Student: The target is TsaB, the dimerization subunit of the tRNA threonylcarbamoyltransferase complex from a Nitrospirota bacterium: MYTLGLDTSLAEASAVLMKGRSVLCERRKRRSGSFSQDILGMVNGLFDDVSIDLADVDIFASAVGPGSFTGLRIGLGTAMGLADSFGKPVVGVGTLDAMARVCEDTRAAYLCPTIMAQRGQVYAALYSKMAGEPEKLTDDMEITVDSLAKMIDGDVFFTGDGFAPYASLLRDKIGHRVESAESPERSCAEGVALLACEMADRGELSAAPPAPRYVSRPQAELNLMKLQT

The starting design is a 79-residue minibinder: DDDDDEEDEEDEEEQEEIIEQILELVMSLARRIKKSPGEIIKFLRSMLKHYFRALFPFDNPEELDEATEEAIEEMLRRM

Co-folded model of the target and the binder:
């Protein structure tokens, strides 16, 4: 079973072609401001290196967010259009779930994938580290770094581009060991493809088409924003 | 206000850039497909509809269809 996973929502875009749970080919690219060039470079690179073509893909999968608004729509539109053109299933995968799925080994009790959002805020979710797959403890959030730190009551491993700008604040505010990876070893697209493959294996694929998932701010913050306009 | 005119012009220019990128992407993907000309046109239509629906607000289905068909005509002219 061949799965094509895409993520164009992060600062580093990625694409992967998998056979079962084995990566056949992977491309990663810092987004250049031209999504067409970024996607074309990755797709051409994947299929130039293998003996299969787009028609041979069994499952198309894309990240659905949180992340870049335009990037999410283009990546998902690509996956949906290809899947529709070839009569294949399409799967939307939460971006933070995909990041957690491929996170490096750690002794920390918690995993916390984070993505840059507005100033002082990140998109994040908290996962319990267990032998095997992480267990999700929270919904996806758009949250201040200070509030996120208050939620964490044990050793934590951060991943994603939301950590580095706030590393000193997080290390100071979290009264436990804070770990991070400077450069993730596995791509977000690999996480997307793995979760899609696992959902297919469990018979959990939805008939409903996937859509971008946008997280909301807490209502109190939204009310303050209205008063400021 | 003066900002409204500049925002409209910049928004229109940004939309045109996004549309051009969609056309480039769809044309390149179409070249990887070994299909008859009629099947290629169906592929173009499907891809463009999914992109346009995802990226742009349309008031009604006919506007989406018109935008899609205009894009197909432009792509065929380039091919």
């Amino acid at each position: 079973m061949y799965t094509l996973g895409l993520d164009t929502s992060l600062a580093e875009a990625s694409a992967v072609l998998m056979k079962g749970r084995s990566v056949l080919c992977e491309r990663r690219k810092r987004r250049s401001g031209s999504f067409s060039q970024d996607i074309l470079g990755m797709v051409n690179g994947l299929f130039d290196d293998v003996s299969i073509d787009l028609a041979d893909v069994d499952i198309f999968a894309s990240a659905v967010g949180p992340g870049s608004f335009t990037g999410l729509r283009i990546g998902l539109g690509t996956a949906m259009g290809l899947a529709d053109s070839f009569g294949k299933p399409v799967v939307g995968v939460g971006t933070l779930d995909a990041m957690a799925r491929v996170c490096e080994d750690t002794r920390a009790a918690y995993l916390c994938p984070t993505i840059m959002a507005q100033r002082g805020q990140v998109y994040a979710a908290l996962y319990s580290k267990m032998a095997g797959e992480p267990e999700k403890l929270t919904d996806d959030m758009e949250i201040t770094v200070d509030s996120l730190a208050k939620m964490i009551d044990g050793d934590v491993f951060f991943t994603g581009d939301g950590f580095a700008p706030y590393a000193s604040l997080l290390r100071d505010k979290i009264g436990h060991r804070v770990e991070s990876a400077e450069s993730p070893e596995r791509s977000c697209a690999e996480g997307v493809a793995l979760l899609a493959c696992e959902m297919a294996d469990r018979g959990e694929l939805s008939a409903a088409p996937p859509a971008p998932r946008y997280v909301s701010r807490p209502q109190a913050e939204l009310n303050l924003m209205k008063l400021q306009t | 206000d003066d900002d409204d005119d500049e925002e409209d012009e910049e928004d229109e220019e940004e939309q045109e850039e996004i549309i051009e990128q969609i056309l480039e992407l769809v044309m390149s993907l179409a070249r990887r497909i070994k299909k008859s000309p009629g099947e290629i046109i169906k592929f173009l239509r499907s891809m463009l509809k999914h992109y346009f629906r995802a990226l742009f607000p349309f008031d009604n289905p006919e506007e989406l269809d018109e935008a899609t068909e205009e894009a197909i005509e432009e792509m065929l002219r380039r091919m």

How does it sit?

Tutor: Its first helix follows target residues 34 to 48. Binder Q21 hydrogen-bonds to the backbone of target F35 and S36, binder L25 rests against target S36, I39 and L40, and binder R32 forms a salt bridge with target D48. The second helix lays F43, M47, H50, Y51 and L55 along target residues 73 to 85. All structures and binding effects here are computed, with no experiment to confirm them. Each design alters the best so far, the parent sequence.

Student: What does S46L+Y51R do in the second helix?

Tutor: It scores far below the parent sequence. Leucine touches target D84 without serine's hydrogen bond. Arginine keeps tyrosine's bond to target T78 but leaves I74 and G77, and the binder shifts. A charge may suit this largely nonpolar patch poorly, though neither change is isolated.

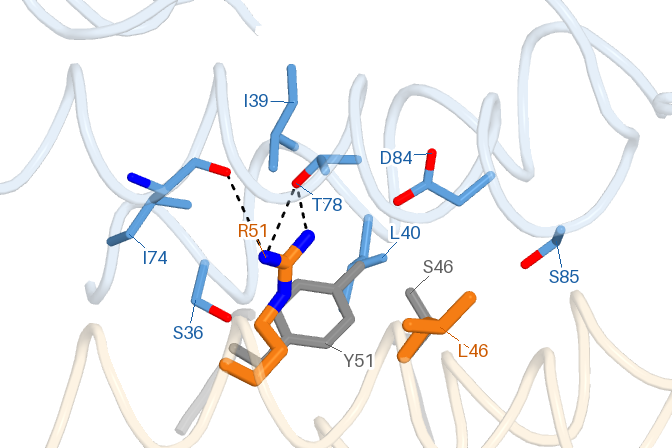
Binder S46L+Y51R near target I74, T78 and D84, with old side chains gray, new ones orange and target residues blue. Each close-up shows one of several predicted models, with close polar atoms joined by dashes; the text goes by what most predictions agree on, which may be fewer bonds.

Student: And F43V, earlier in that helix?

Tutor: This design scores below the parent sequence. Phenylalanine reaches target L82 and S85, while valine reaches only S85, suggesting that the hydrophobic contact with L82 matters.

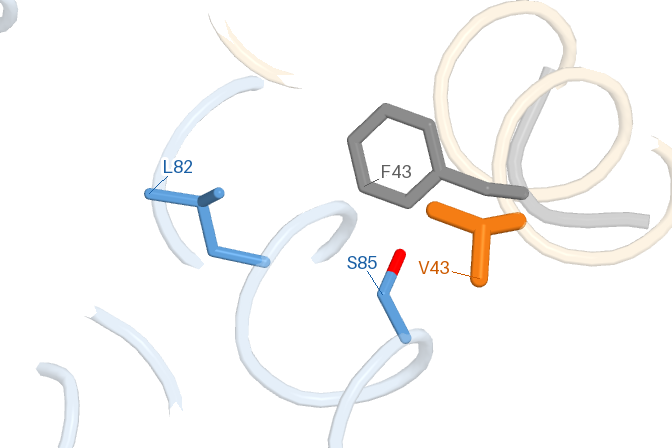
Binder F43V beside target L82 and S85.

Student: How about F43L?

Tutor: Leucine scores far below the parent sequence. It also misses target L82, and the binder moves, breaking its Q21 bonds to the target backbone. Being hydrophobic is apparently not enough here.

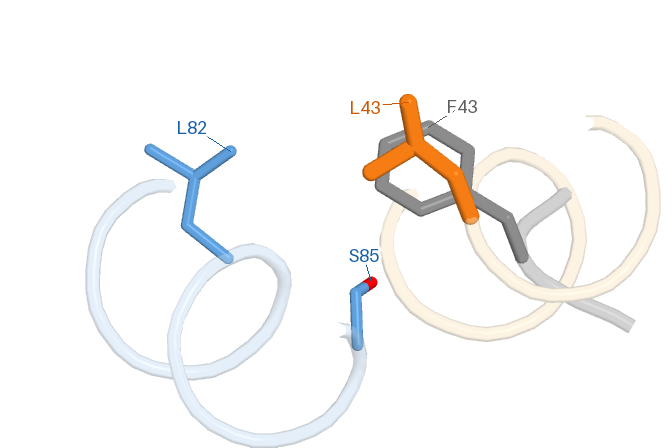
Binder F43L beside target L82 and S85.

Student: What about Q21F+L55G, one change in each helix?

Tutor: The pair scores far below the parent sequence. In a shifted pose, phenylalanine meets target S36, I39 and I74, but cannot make glutamine's hydrogen bonds. Glycine gives up leucine's packing against target R73 and I74, bonding to R73 through its backbone instead. Either loss could be responsible.

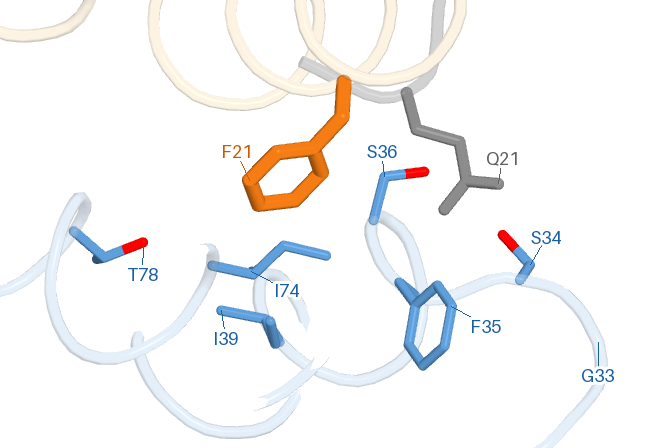
Binder Q21F near target F35, S36, I39 and I74.

Student: How does Y51W fare?

Tutor: It scores below the parent sequence. Tryptophan retains the hydrogen bond to target T78 and adds contacts with S36, I39 and L40. However, the binder repositions and its Q21 loses the target backbone, so accommodating the larger ring may cost more than it gains.

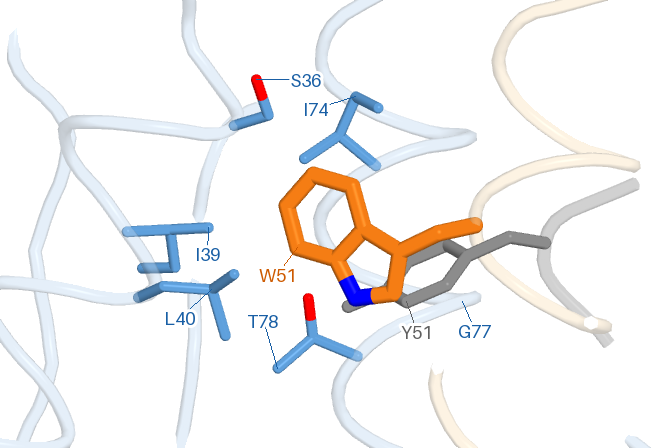
Binder Y51W among target I39, L40, I74 and T78.

Student: And Q21K+Y51A?

Tutor: Together they score below the parent sequence. Lysine lies against target Q37 and I74 in place of glutamine's backbone bonds. Alanine keeps only target G77 from tyrosine's contacts. The two effects cannot be separated.

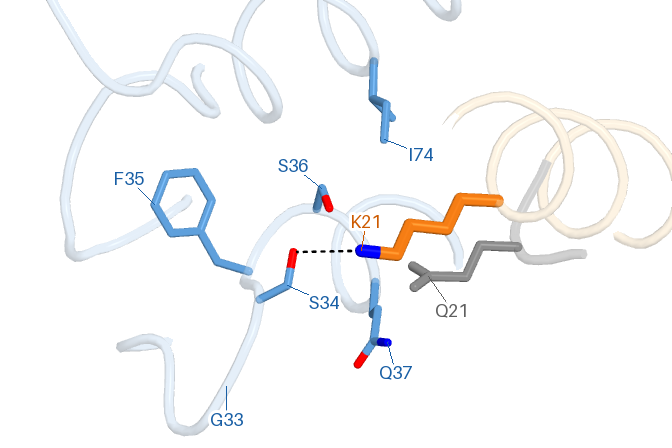
Binder Q21K near target S36, Q37 and I74.

Student: What happens with F43M+L55V?

Tutor: That design scores far below the parent sequence. Methionine touches target S85 and F86 but, like valine and leucine there, misses L82. At binder position 55, valine trades packing against target R73 and I74 for a backbone bond to R73. The pose also moves, and both changes may contribute.

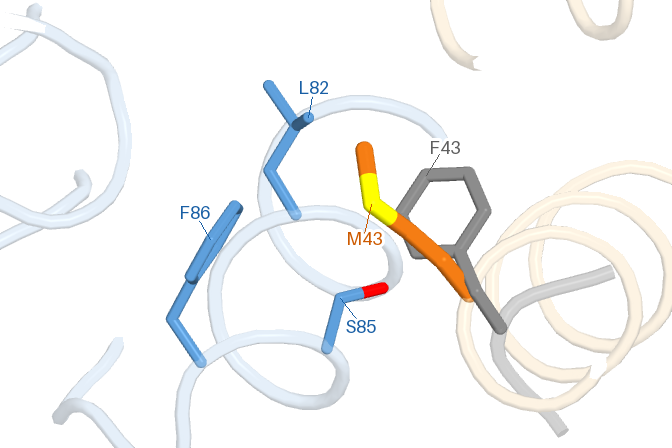
Binder F43M beside target L82, S85 and F86.

Student: What about R32H in the first helix?

Tutor: It scores about level with the parent sequence. Arginine's bond to target N44 and salt bridge with D48 give way to histidine packing against target F47, D48 and L54, with hydrogen bonds to D48 and the L54 backbone. The binder shifts, and gains seem to offset losses. The parent sequence stays.

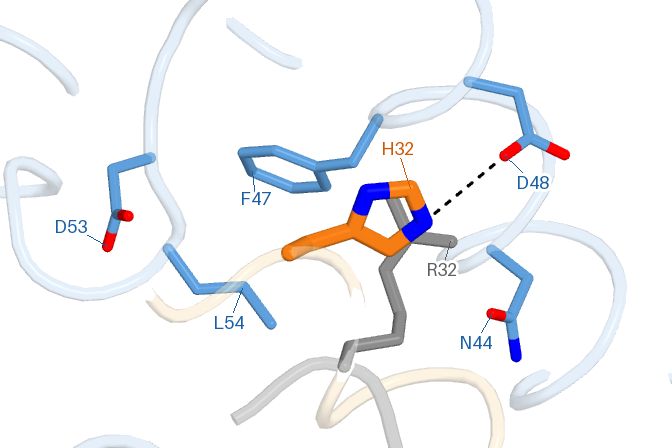
Binder R32H near target N44, F47, D48 and L54.

Student: And Q21W+E24D?

Tutor: This one scores below the parent sequence. Tryptophan contacts target Q37 and I74 without bonding to the backbone. The shorter aspartate loses glutamate's bond to target S36 and finds no lasting partner. Both changes remove polar links to the start of that target helix, a plausible cost.

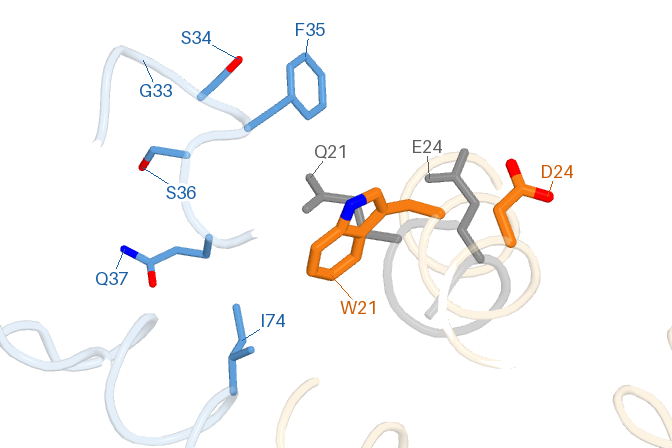
Binder Q21W+E24D near target F35, S36, Q37 and I74.

Student: How does I22L+M47F compare?

Tutor: It scores below the parent sequence. Binder residue 22 moves from target F35 to S36. Phenylalanine keeps methionine's contacts with target G81 and L82, adding T78 and a backbone bond to S85. Yet the pose changes and binder Q21 loses its hydrogen bonds, which may outweigh those additions.

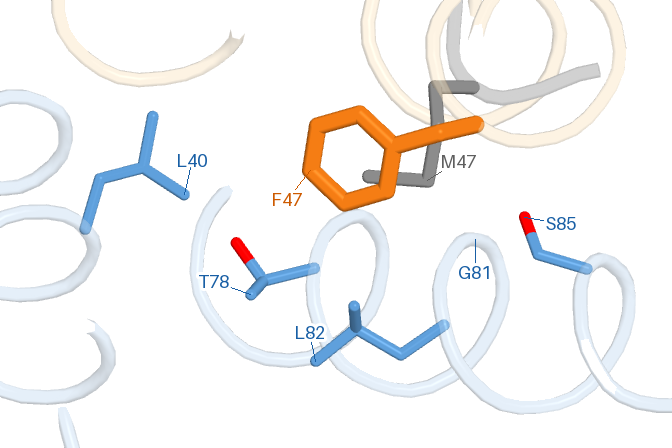
Binder M47F near target T78, G81, L82 and S85.

Student: What does L25G do in the first helix?

Tutor: It scores above the parent sequence and takes its place. Leucine's packing against target S36, I39 and L40 dwindles to a glancing touch on L40. Meanwhile, binder S28 and L29 engage target N44, and binder R32 meets target F47, although hydrogen bonds from binder Q21 to target F35 and binder E24 to target S36 disappear. Glycine usually destabilizes helices, but removing bulk may let this one settle better.

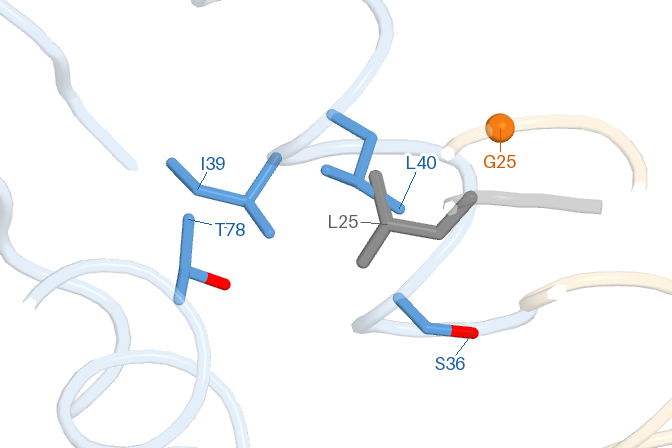
Binder L25G near target S36, I39 and L40.

Student: With L25G carried forward, what about M47Y?

Tutor: The design scores far below the parent sequence. Tyrosine adds target L40 and T78 to methionine's contacts, but binder Y51 loses its bond to target T78, and binder S46 its packing against target D84 and S85. A rigid ring here may disturb other contacts.

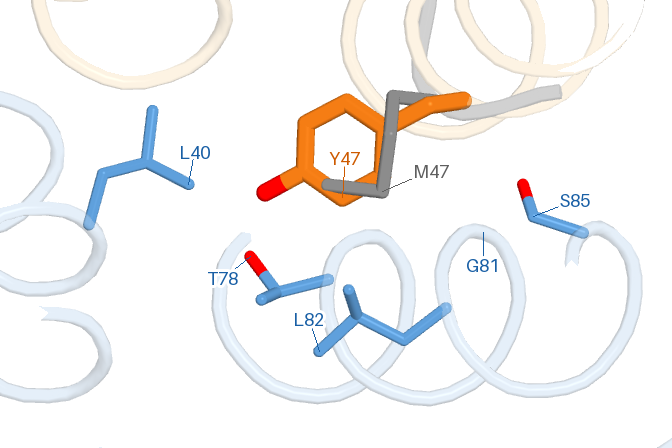
Binder M47Y among target L40, T78, G81 and L82.

Student: And F43V+A54L?

Tutor: These score below the parent sequence. Leucine keeps alanine's hold on target R73 and extends to L76 and P212, while valine loses target L82 and F86. Since F43V alone was unfavorable earlier, it is the likelier cause, and the effect of A54L remains unknown.

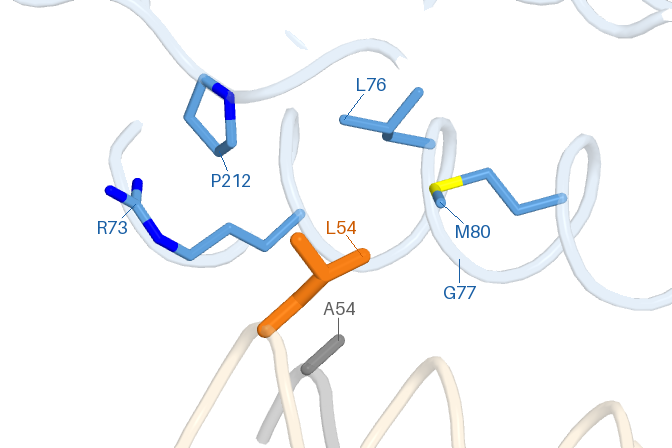
Binder A54L near target R73, L76 and P212.

Student: What comes of I22E+R32M?

Tutor: It scores far below the parent sequence. Binder position 22 only grazes the target before and after. Methionine lies against target F47 and L54 but lacks arginine's bond to N44 and salt bridge with D48. That polar loss may matter, though the glutamate could also contribute.

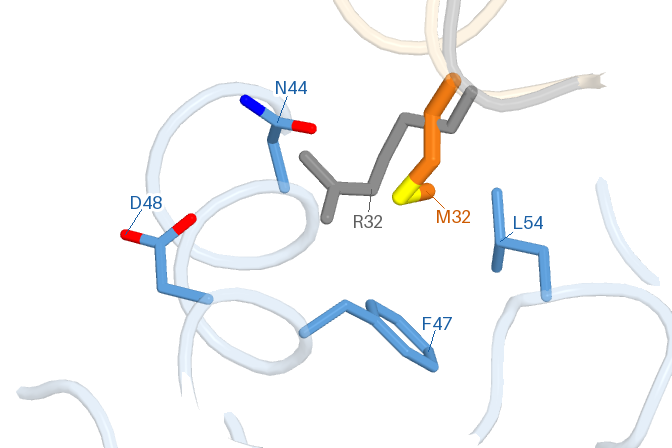
Binder R32M near target N44, F47, D48 and L54.

Student: How about E6G+Y51L?

Tutor: This pair scores above the parent sequence, and both changes are kept. Binder position 6 has no stable target contact either way. Leucine retains target L40 and gains G77, giving up I74 and the hydrogen bond to T78. Binder M47 now reaches target T78, and binder S46 bonds to target S85 and the G81 backbone. A compact hydrophobic residue may seat the helix better, but Y51L is not tried alone.

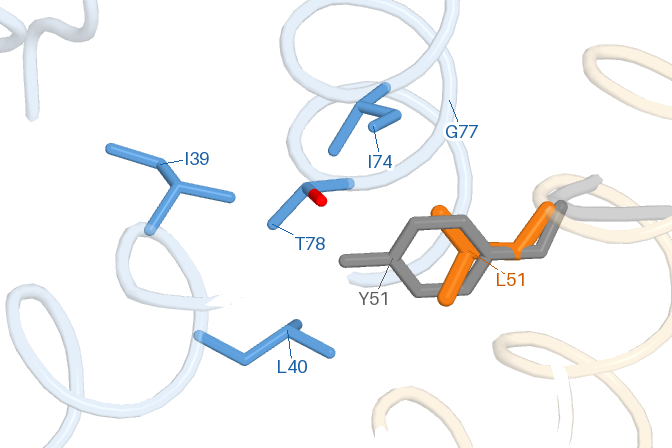
Binder Y51L near target L40, I74, G77 and T78.

Student: And S28P+H50N?

Tutor: It scores above the parent sequence and replaces it. Proline rests against target N44, where serine made a hydrogen bond. Asparagine preserves histidine's bond to target D84 and contacts with M80 and G81, dropping G77. Binder Q21 also gains bonds to the backbone of target G33, F35 and S36. Proline can bend a helix, which might position that glutamine, but either change could account for the gain.

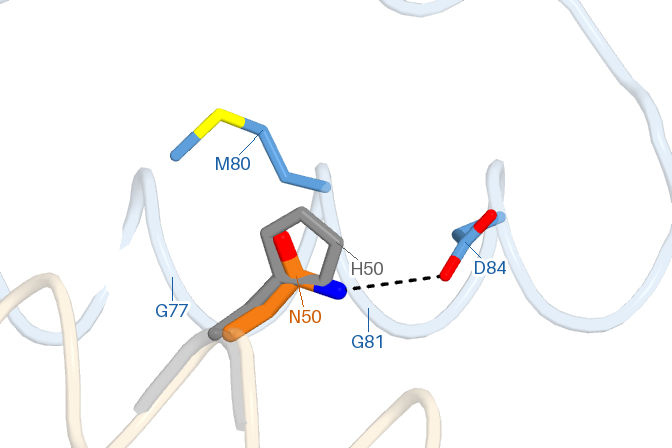
Binder H50N near target G77, M80, G81 and D84.

Student: Which design is best overall?

Tutor: The one carrying E6G+L25G+S28P+H50N+Y51L, which scores far above the start and has a confidently predicted interface: DDDDDGEDEEDEEEQEEIIEQILEGVMPLARRIKKSPGEIIKFLRSMLKNLFRALFPFDNPEELDEATEEAIEEMLRRM

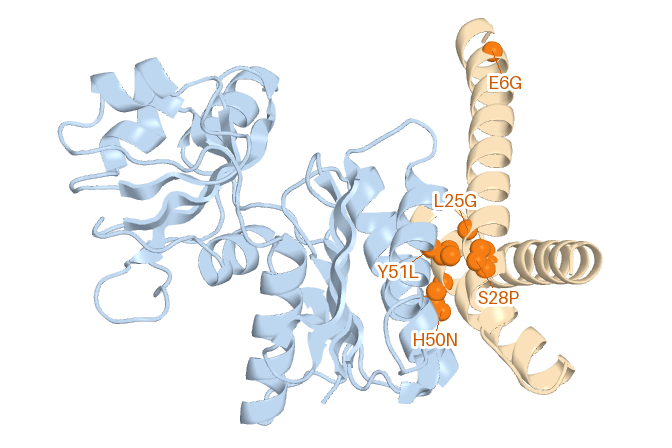
The final complex, with the target pale blue, the binder pale orange and side chains that differ from the start as orange spheres.

Student: So what does this target want from a binder?

Tutor: On the binder's first helix, the predictions favor glutamine at 21 to bond with the target backbone around G33 to S36, and glycine over leucine at 25. Position 32 appears to want a polar partner for target D48, with arginine and histidine about equal.

On the second helix, they favor phenylalanine at 43 to reach target L82, flexible methionine at 47 against target G81 and L82, a hydrogen-bonding residue at 50 for target D84, and leucine at 55 against target R73 and I74. Proline at 28, asparagine at 50 and leucine at 51 belong to the best design, but their support, like that for positions 21 and 55, comes from paired changes.

The predictions discourage replacing the ring at 43 with valine, leucine or methionine, putting aromatics at 21 or 47, shortening 55, and placing arginine or tryptophan at 51. Extra contacts from a larger side chain seem to do little for predicted binding when they cost hydrogen bonds elsewhere.